Designing a minibinder against a zinc ribbon protein

How can a small protein grip a surface where oily and charged side chains lie side by side? Burying the oily groups is rewarding, but stripping water from a charge is costly unless a polar partner takes its place. That is the problem posed by the mostly helical site considered here, on a C4-type zinc ribbon domain-containing protein from Candidatus Glassbacteria. All structures and binding effects described below come from computation, not experiment.

Target sequence, possibly one domain of the protein: MHESQLRLLMFLQDLLFLQKEMQDFQVVEKYEEMGFPLDRKEKIEEAIREVTEQLDRDLYHRFQQLAKKYDRPMAPVKKGVCYGCFVAAPTGSKLITQHKDIIEFCNHCGRILYRTD

Starting binder, 70 residues: QKTEVLKELLEILQNQQKWMEKKMKKLEEKAKNNSGPEKEIIAKRYARAKKFYNRFKSIAESAIFYLEEQ

Computed backbone of the complex, before any changes:
Amino acid sequence: MHESQLRLLMFLQDLLFLQKEMQDFQVVEKYEEMGFPLDRKEKIEEAIREVTEQLDRDLYHRFQQLAKKYDRPMAPVKKGVCYGCFVAAPTGSKLITQHKDIIEFCNHCGRILYRTD
Amino acid sequence: QKTEVLKELLEILQNQQKWMEKKMKKLEEKAKNNSGPEKEIIAKRYARAKKFYNRFKSIAESAIFYLEEQ
């Protein structure tokens, strides 16, 4: 049983978001004020590299292109709506990874779609 | 080793989850002992702490799934 590429991407997106927050010293002060020491930047970078190595090359390339446009390259679909652009999101194009995962993109904004159910 | 990095991150995240749980419990107790505008201020702090907690919980769950595939 292989790792879901969609789950790996969701993990990567969360790691990148955490990495970005750790670069903002005002956000770091808020986390530390709540008792959370965010001094593990190197561990997050290492985790990002490790997860990236497990991703399908074509999928990772598309994720990177979306990341140039959007802070969140992935978006949930709820009640038929893409929560990245808030347009009713009929499934547009699909990508089949080398691991046979089927990845769907929003027809309007191009974000990588996932279900939260 | 690549899995060692993720194991260390998971441990860090799980320790922070425990710390956040303690903080949220203290905020709940403080809210019970207050009323009016002060209680609303404490409730907003609790809601923010819960958002951070849920994010770290989600990241930790993803790391567990990844480590189980290794």

Each step makes one or more replacements in the current lead, the best binder so far, and is judged against it. The starting binder is the first lead.

Step 1. Is T3V+S62I predicted to raise, lower or preserve binding? Result: Lower it. Binder Thr3, in a loop, and Ser62, in the second helix, both trade a hydroxyl for hydrocarbon. Neither the lead nor the variant can be placed reliably on the target, so contacts cannot explain the drop. The lead stays.

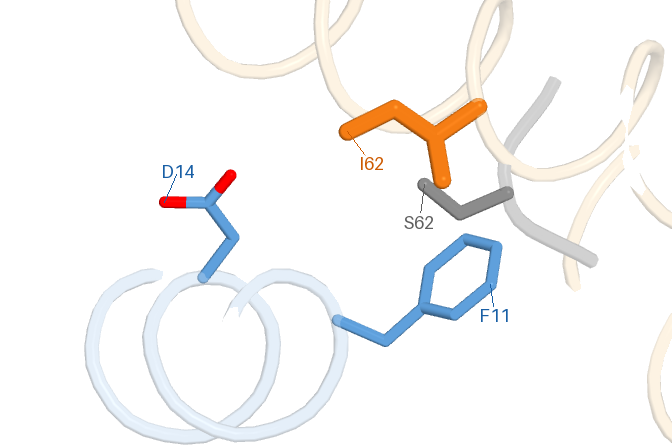
S62I is shown near target Phe11 and Asp14, with the old side chain gray, the new one orange and target residues blue. Throughout, dashed lines are the polar contacts of just the one model drawn; the text follows the consensus of the predictions, so the two can differ.

Step 2. State whether E8Q+A63V should be favourable or unfavourable for binding. Result: Neither; it looks about neutral in the model. The binder loses a negative charge in its first helix and gains bulk in its second. There is still no dependable binding geometry to interpret, and the pair is dropped.

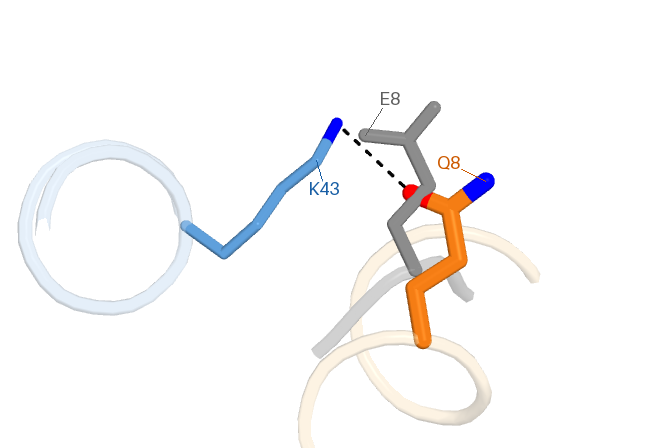
E8Q is shown near target Lys43.

Step 3. Classify predicted binding after V5L as increased, decreased or unchanged. Result: Decreased. Leucine lengthens this side chain in the binder's first helix and generally suits helices better than valine. With both complexes uncertain, the reason for the decline is unknown. Val5 stays.

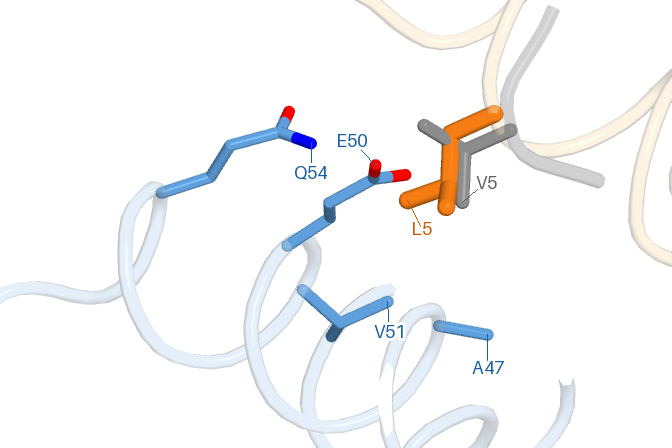
V5L is shown near target Ala47, Glu50, Val51 and Gln54, with the old binder overlaid on the new pose.

Step 4. Does A49G+S62H improve predicted recognition of the target? Result: Yes, recognition improves. A defined complex now emerges. In the binder's second helix, Gly49 grazes target Met34 and Phe36, while His62 hydrogen-bonds to target Asp14. A histidine ring can donate a hydrogen bond to a carboxylate, which may help fix the helix in place, although the two replacements are not tested apart. This variant becomes the lead.

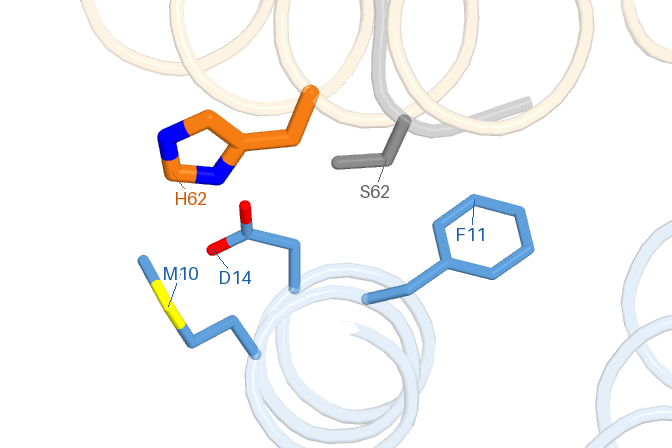
S62H is shown with target Met10, Phe11 and Asp14.

Step 5. Would the K2E+L6S variant be preferred over the current lead? Result: No, the lead is predicted to bind far better. Binder Lys2, in the opening loop, rests against target Glu50, and binder Leu6, in the first helix, brushes target Ala47. The variant has no reliable placement. Putting an acid near an acid and removing an oily helix residue could each contribute.

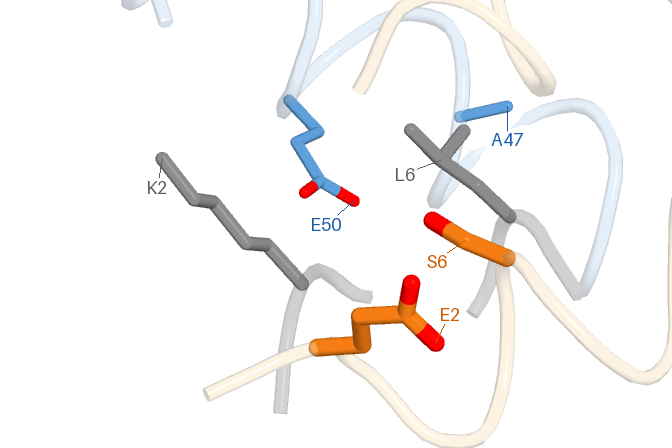
K2E+L6S is shown near target Ala47 and Glu50, with the variant overlaid on the earlier pose.

Step 6. Indicate whether F52G is expected to raise, lower or preserve binding. Result: Lower it, sharply. Binder Phe52, in the second helix, lies against target Lys30, Tyr31 and Met34, and with glycine the complex becomes uncertain. The ring probably supplies important buried surface, and glycine may also loosen the helix. Phe52 stays.

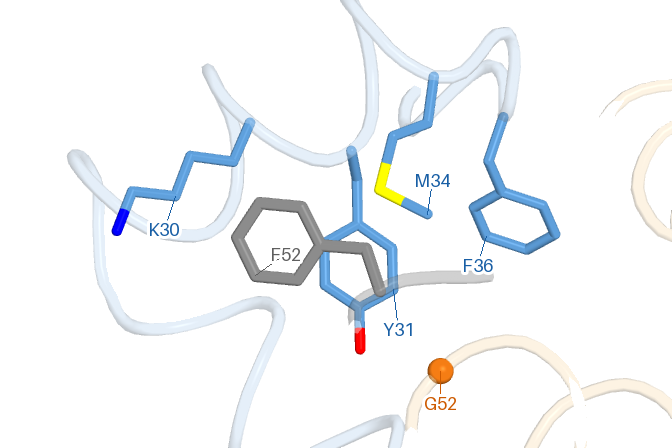
F52G is shown with target Lys30, Tyr31, Met34 and Phe36.

Step 7. Is L9M+H62K predicted to be favourable or unfavourable? Result: Strongly unfavourable. In the lead, binder Leu9 lightly contacts target Phe11, Leu15, Ile44 and Ala47, and binder His62 bonds to target Asp14. The variant cannot be placed with confidence. Lysine could in principle pair with aspartate, so histidine's shape may matter, but the more flexible Met9 could equally be responsible. Both are discarded.

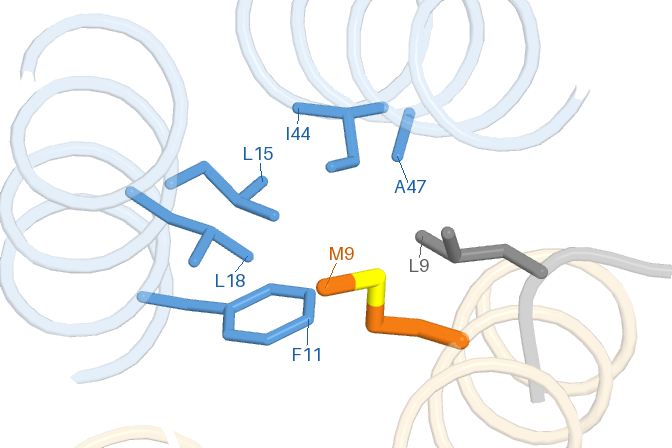
L9M is shown with target Phe11, Leu15, Leu18, Ile44 and Ala47.

Step 8. Classify the computed effect of Y66W on binding as increased, decreased or unchanged. Result: Decreased. Binder Tyr66, late in the second helix, contacts target Glu3, Arg7, Leu8 and Phe11 and hydrogen-bonds to target Gln54. Tryptophan touches only Leu8 and Gln54, without that bond, suggesting that tyrosine's size and hydroxyl fit better. Elsewhere, binder Arg45 gains a salt bridge to target Glu33, but binder Glu8 approaches the like-charged target Glu46. Tyr66 stays.

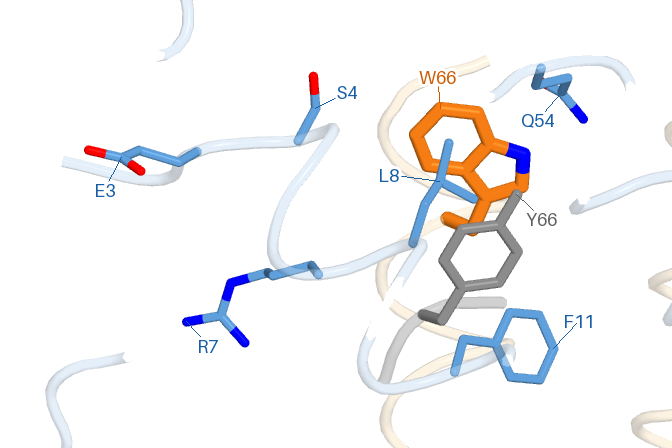
Y66W is shown with target Glu3, Arg7, Leu8, Phe11 and Gln54.

Step 9. Does F65R confer better predicted recognition? Result: Yes, it does. Binder Phe65, in the second helix, leans on target Arg7, whereas Arg65 has no lasting partner. The benefit seems indirect: binder Thr3 now touches and hydrogen-bonds to target Glu50, and binder His62 meets target Met10. A water-friendly residue at this edge may let the binder settle better. Arg65 is carried forward.

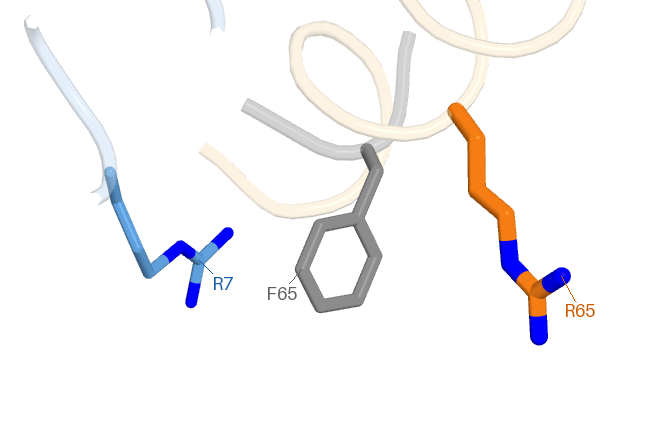
F65R is shown near target Arg7.

Step 10. Would K23R+R48K be preferred over the current lead for engaging the target? Result: No; the two are predicted to bind about equally. Both replacements keep a positive charge. In the binder's first helix, Arg23 touches target Met34 as Lys23 does. In its second, Lys48 gives up the salt bridge from Arg48 to target Glu33, hinting that this bridge is dispensable. The lead is unchanged.

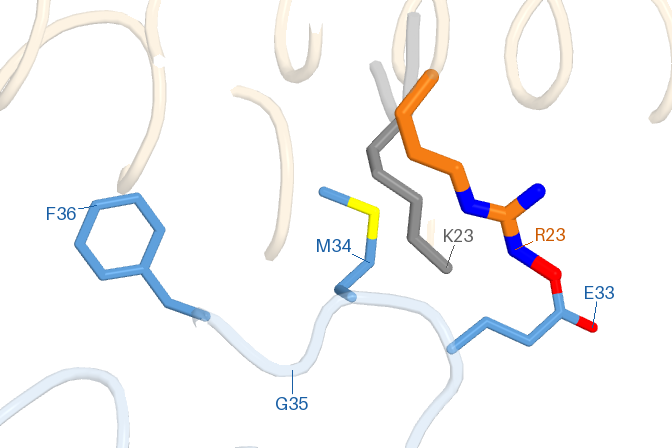
K23R is shown with target Glu33, Met34, Gly35 and Phe36.

Step 11. Does the model have R48L raising, lowering or preserving binding? Result: Lowering it. Binder Leu48 rests on target Lys30 instead of bridging to target Glu33, and the binder shifts. Binder Ser58 gains a hydrogen bond to target Asp14, but binder Thr3 and Val5 lose interactions with target Glu50. Since Lys48 is tolerated without the bridge in step 10, the lost charge or the shift is a likelier cause than the lost bridge alone. Arg48 stays.

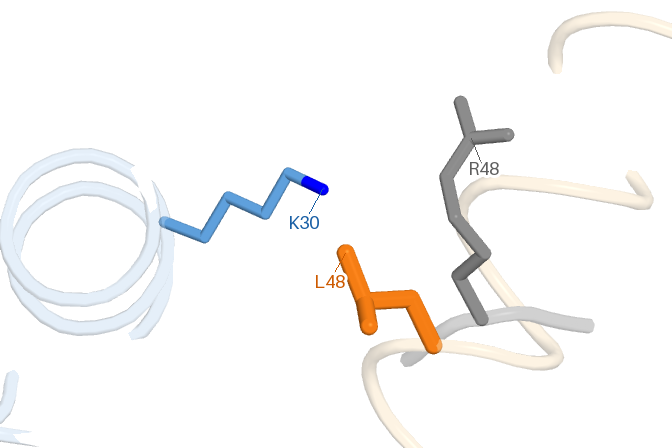
R48L is shown near target Lys30, with the old binder overlaid on the new pose.

Step 12. State whether N15F+Y66W should be favourable or unfavourable. Result: Strongly unfavourable, by prediction. Binder Asn15, in the first helix, has no consistent target partner, while binder Tyr66 now hydrogen-bonds to target Glu3 and contacts target Arg7 and Phe11. The variant has no trustworthy placement. Tryptophan is a setback in step 8 too, but Phe15 may add to the damage. Neither is kept.

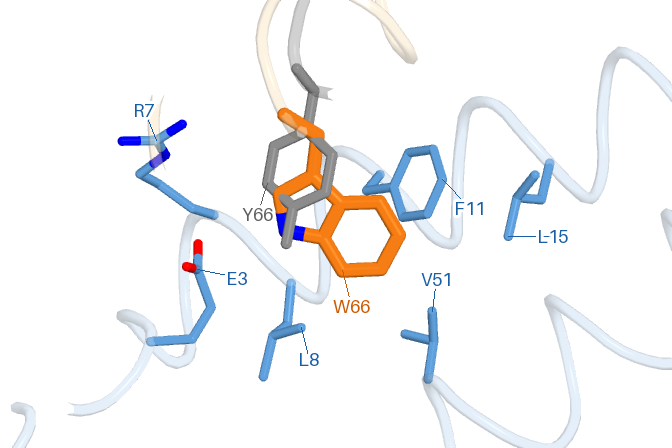
Y66W is shown near target Glu3, Arg7, Leu8 and Phe11, with the variant overlaid on the earlier pose.

Step 13. Is predicted binding increased, decreased or unchanged by K26R+F56R? Result: Decreased. Binder position 26, in the first helix, makes no stable target contact either way. In the second helix, Phe56 contacts target Leu18, whereas Arg56 hydrogen-bonds to target Tyr31 and forms a salt bridge with target Asp39. The binder moves, losing the contacts of Thr3 with target Glu50 and Val5 with target Ala47. These losses may outweigh the new polar pairs. The lead stands.

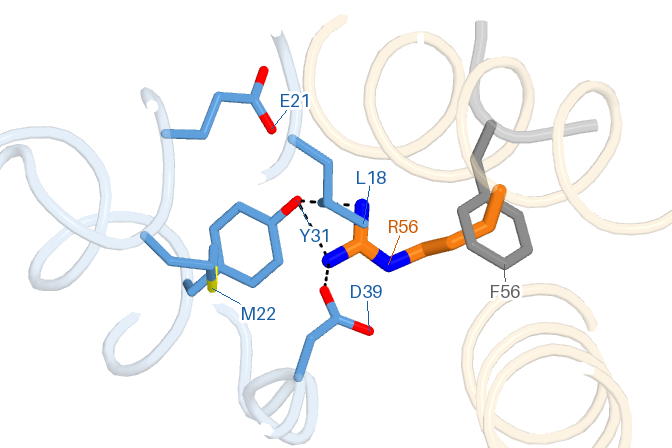
F56R is shown with target Leu18, Glu21, Tyr31 and Asp39, with the old binder overlaid on the new pose.

Step 14. Does Q16R improve recognition in the model? Result: No, recognition worsens. Binder Gln16, in the first helix, skims target Phe36 and Pro37, while arginine skims target Phe25 and Leu38. Binder Arg55 also moves from target Glu21 to Phe17. A charge among oily groups may be poorly accommodated, though such light contacts make this tentative. Gln16 stays.

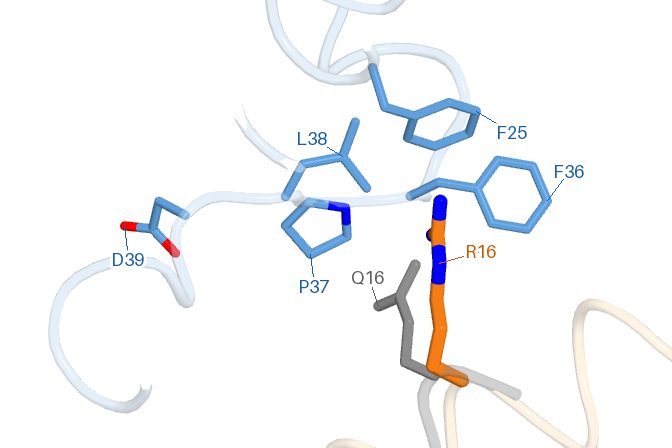
Q16R is shown with target Phe25, Phe36, Pro37, Leu38 and Asp39.

Step 15. Would V5I+K23I be preferred over the current lead? Result: Yes, it is predicted to bind better. In the binder's first helix, Val5 touches target Glu46, Ala47 and Glu50, and Ile5 keeps only Glu50. Ile23 reaches target Phe25 and Glu29 as well as Met34, the lysine's sole partner. As the binder shifts, its Trp19 gains a hydrogen bond to target Glu29 and its Thr3 loses one to target Glu50. Broader nonpolar packing at 23 is a plausible benefit, but it is not isolated. Both replacements enter the lead.

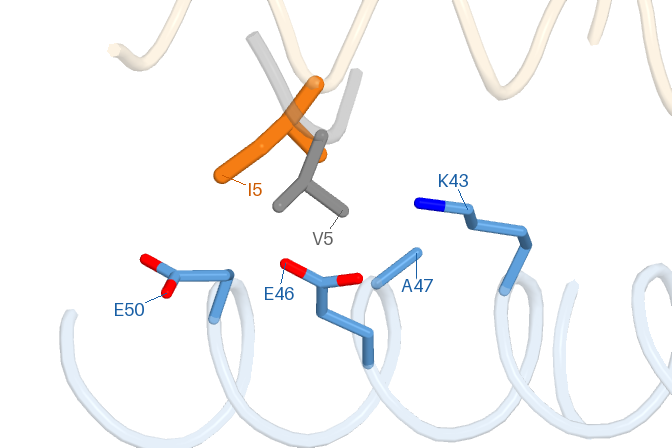
V5I is shown with target Lys43, Glu46, Ala47 and Glu50.

Step 16. Indicate whether F56R+S58R is predicted to raise, lower or preserve binding. Result: Lower it. Binder Phe56 now lies against target Leu18, Glu21 and Met22. Arg56 instead forms salt bridges with target Glu21 and Asp39 and a hydrogen bond to Tyr31. Binder Arg58, replacing an unengaged serine, pairs with target Asp14. The binder shifts, and its Leu9 and Leu13 leave target Ala47 and Leu18, respectively. The added salt bridges apparently fail to repay the lost packing, and the pair is dropped.

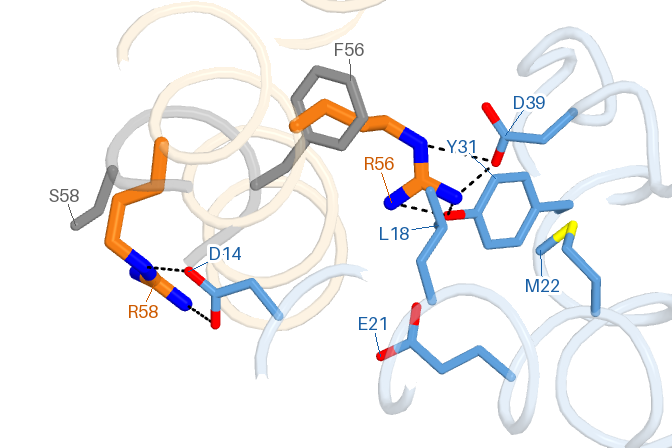
F56R+S58R is shown with target Asp14, Leu18, Glu21, Tyr31 and Asp39, with the old binder overlaid on the new pose.

Step 17. Is R45N+F56R expected to be favourable or unfavourable for binding? Result: Favourable. In the binder's second helix, Arg45 lies against target Tyr31, whereas the shorter Asn45 only grazes target Lys30. Arg56 forms a salt bridge with target Glu21 and lies along target Phe17 and Leu18, so it keeps the Leu18 contact of Phe56, unlike in steps 13 and 16. In the shifted complex, binder Met20 and Ile23 reach target Phe36, and binder Gln16 hydrogen-bonds to target Asp39, while binder Trp19 loses its bond to target Glu29. Asn45 may permit this arrangement, but it is never tested alone. Both are kept.

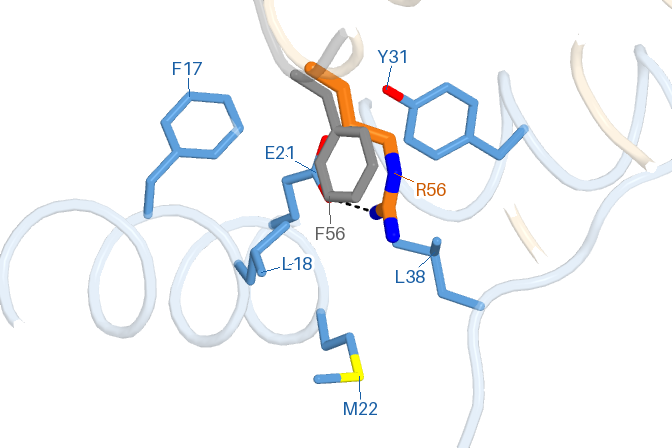
F56R is shown with target Phe17, Leu18, Glu21, Met22, Tyr31 and Leu38.

The best design overall is the lead from step 17, carrying V5I+K23I+R45N+A49G+F56R+S62H+F65R. It is predicted to bind far better than the start, with a confidently modelled interface.

Final binder: QKTEILKELLEILQNQQKWMEKIMKKLEEKAKNNSGPEKEIIAKNYARGKKFYNRRKSIAEHAIRYLEEQ

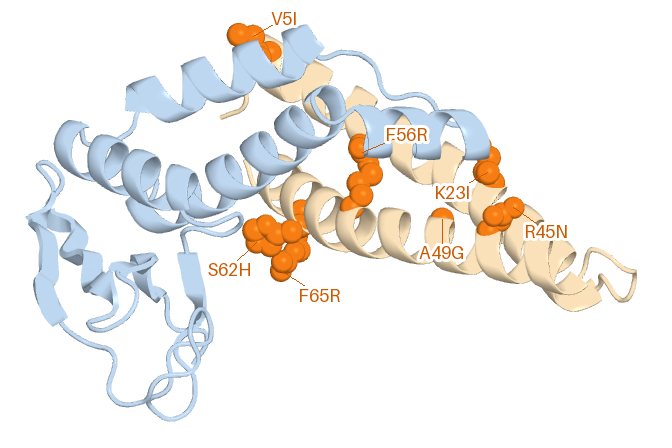
The whole final complex is shown with the target pale blue, the binder pale orange and side chains that differ from the start as orange spheres.

What does this target want from a binder? Along the binder's second helix, the predictions favor Phe52 against target Val27 and Lys30, a hydrogen-bonding His62 at target Asp14, and Tyr66 beside target Glu3, Arg7 and Phe11. Binder Arg56 is favored only in the variant with Asn45, where it both covers target Leu18 and pairs with target Glu21. Binder position 65 does better as arginine than as phenylalanine.

Along the binder's first helix, the predictions favor nonpolar side chains, with Trp19, Met20, Ile23, Met24 and Leu27 covering target Met34 to Phe36, Leu6 on target Phe11 and Leu13 on target Leu18. Binder Thr3 and Gln16 add hydrogen bonds to target Glu50 and Asp39. Many of these positions are supported by modelled contacts alone.

The predictions disfavor glycine at binder position 52, tryptophan at 66, leucine at 48 and arginine at 16, along with variants that gain salt bridges while giving up nonpolar packing.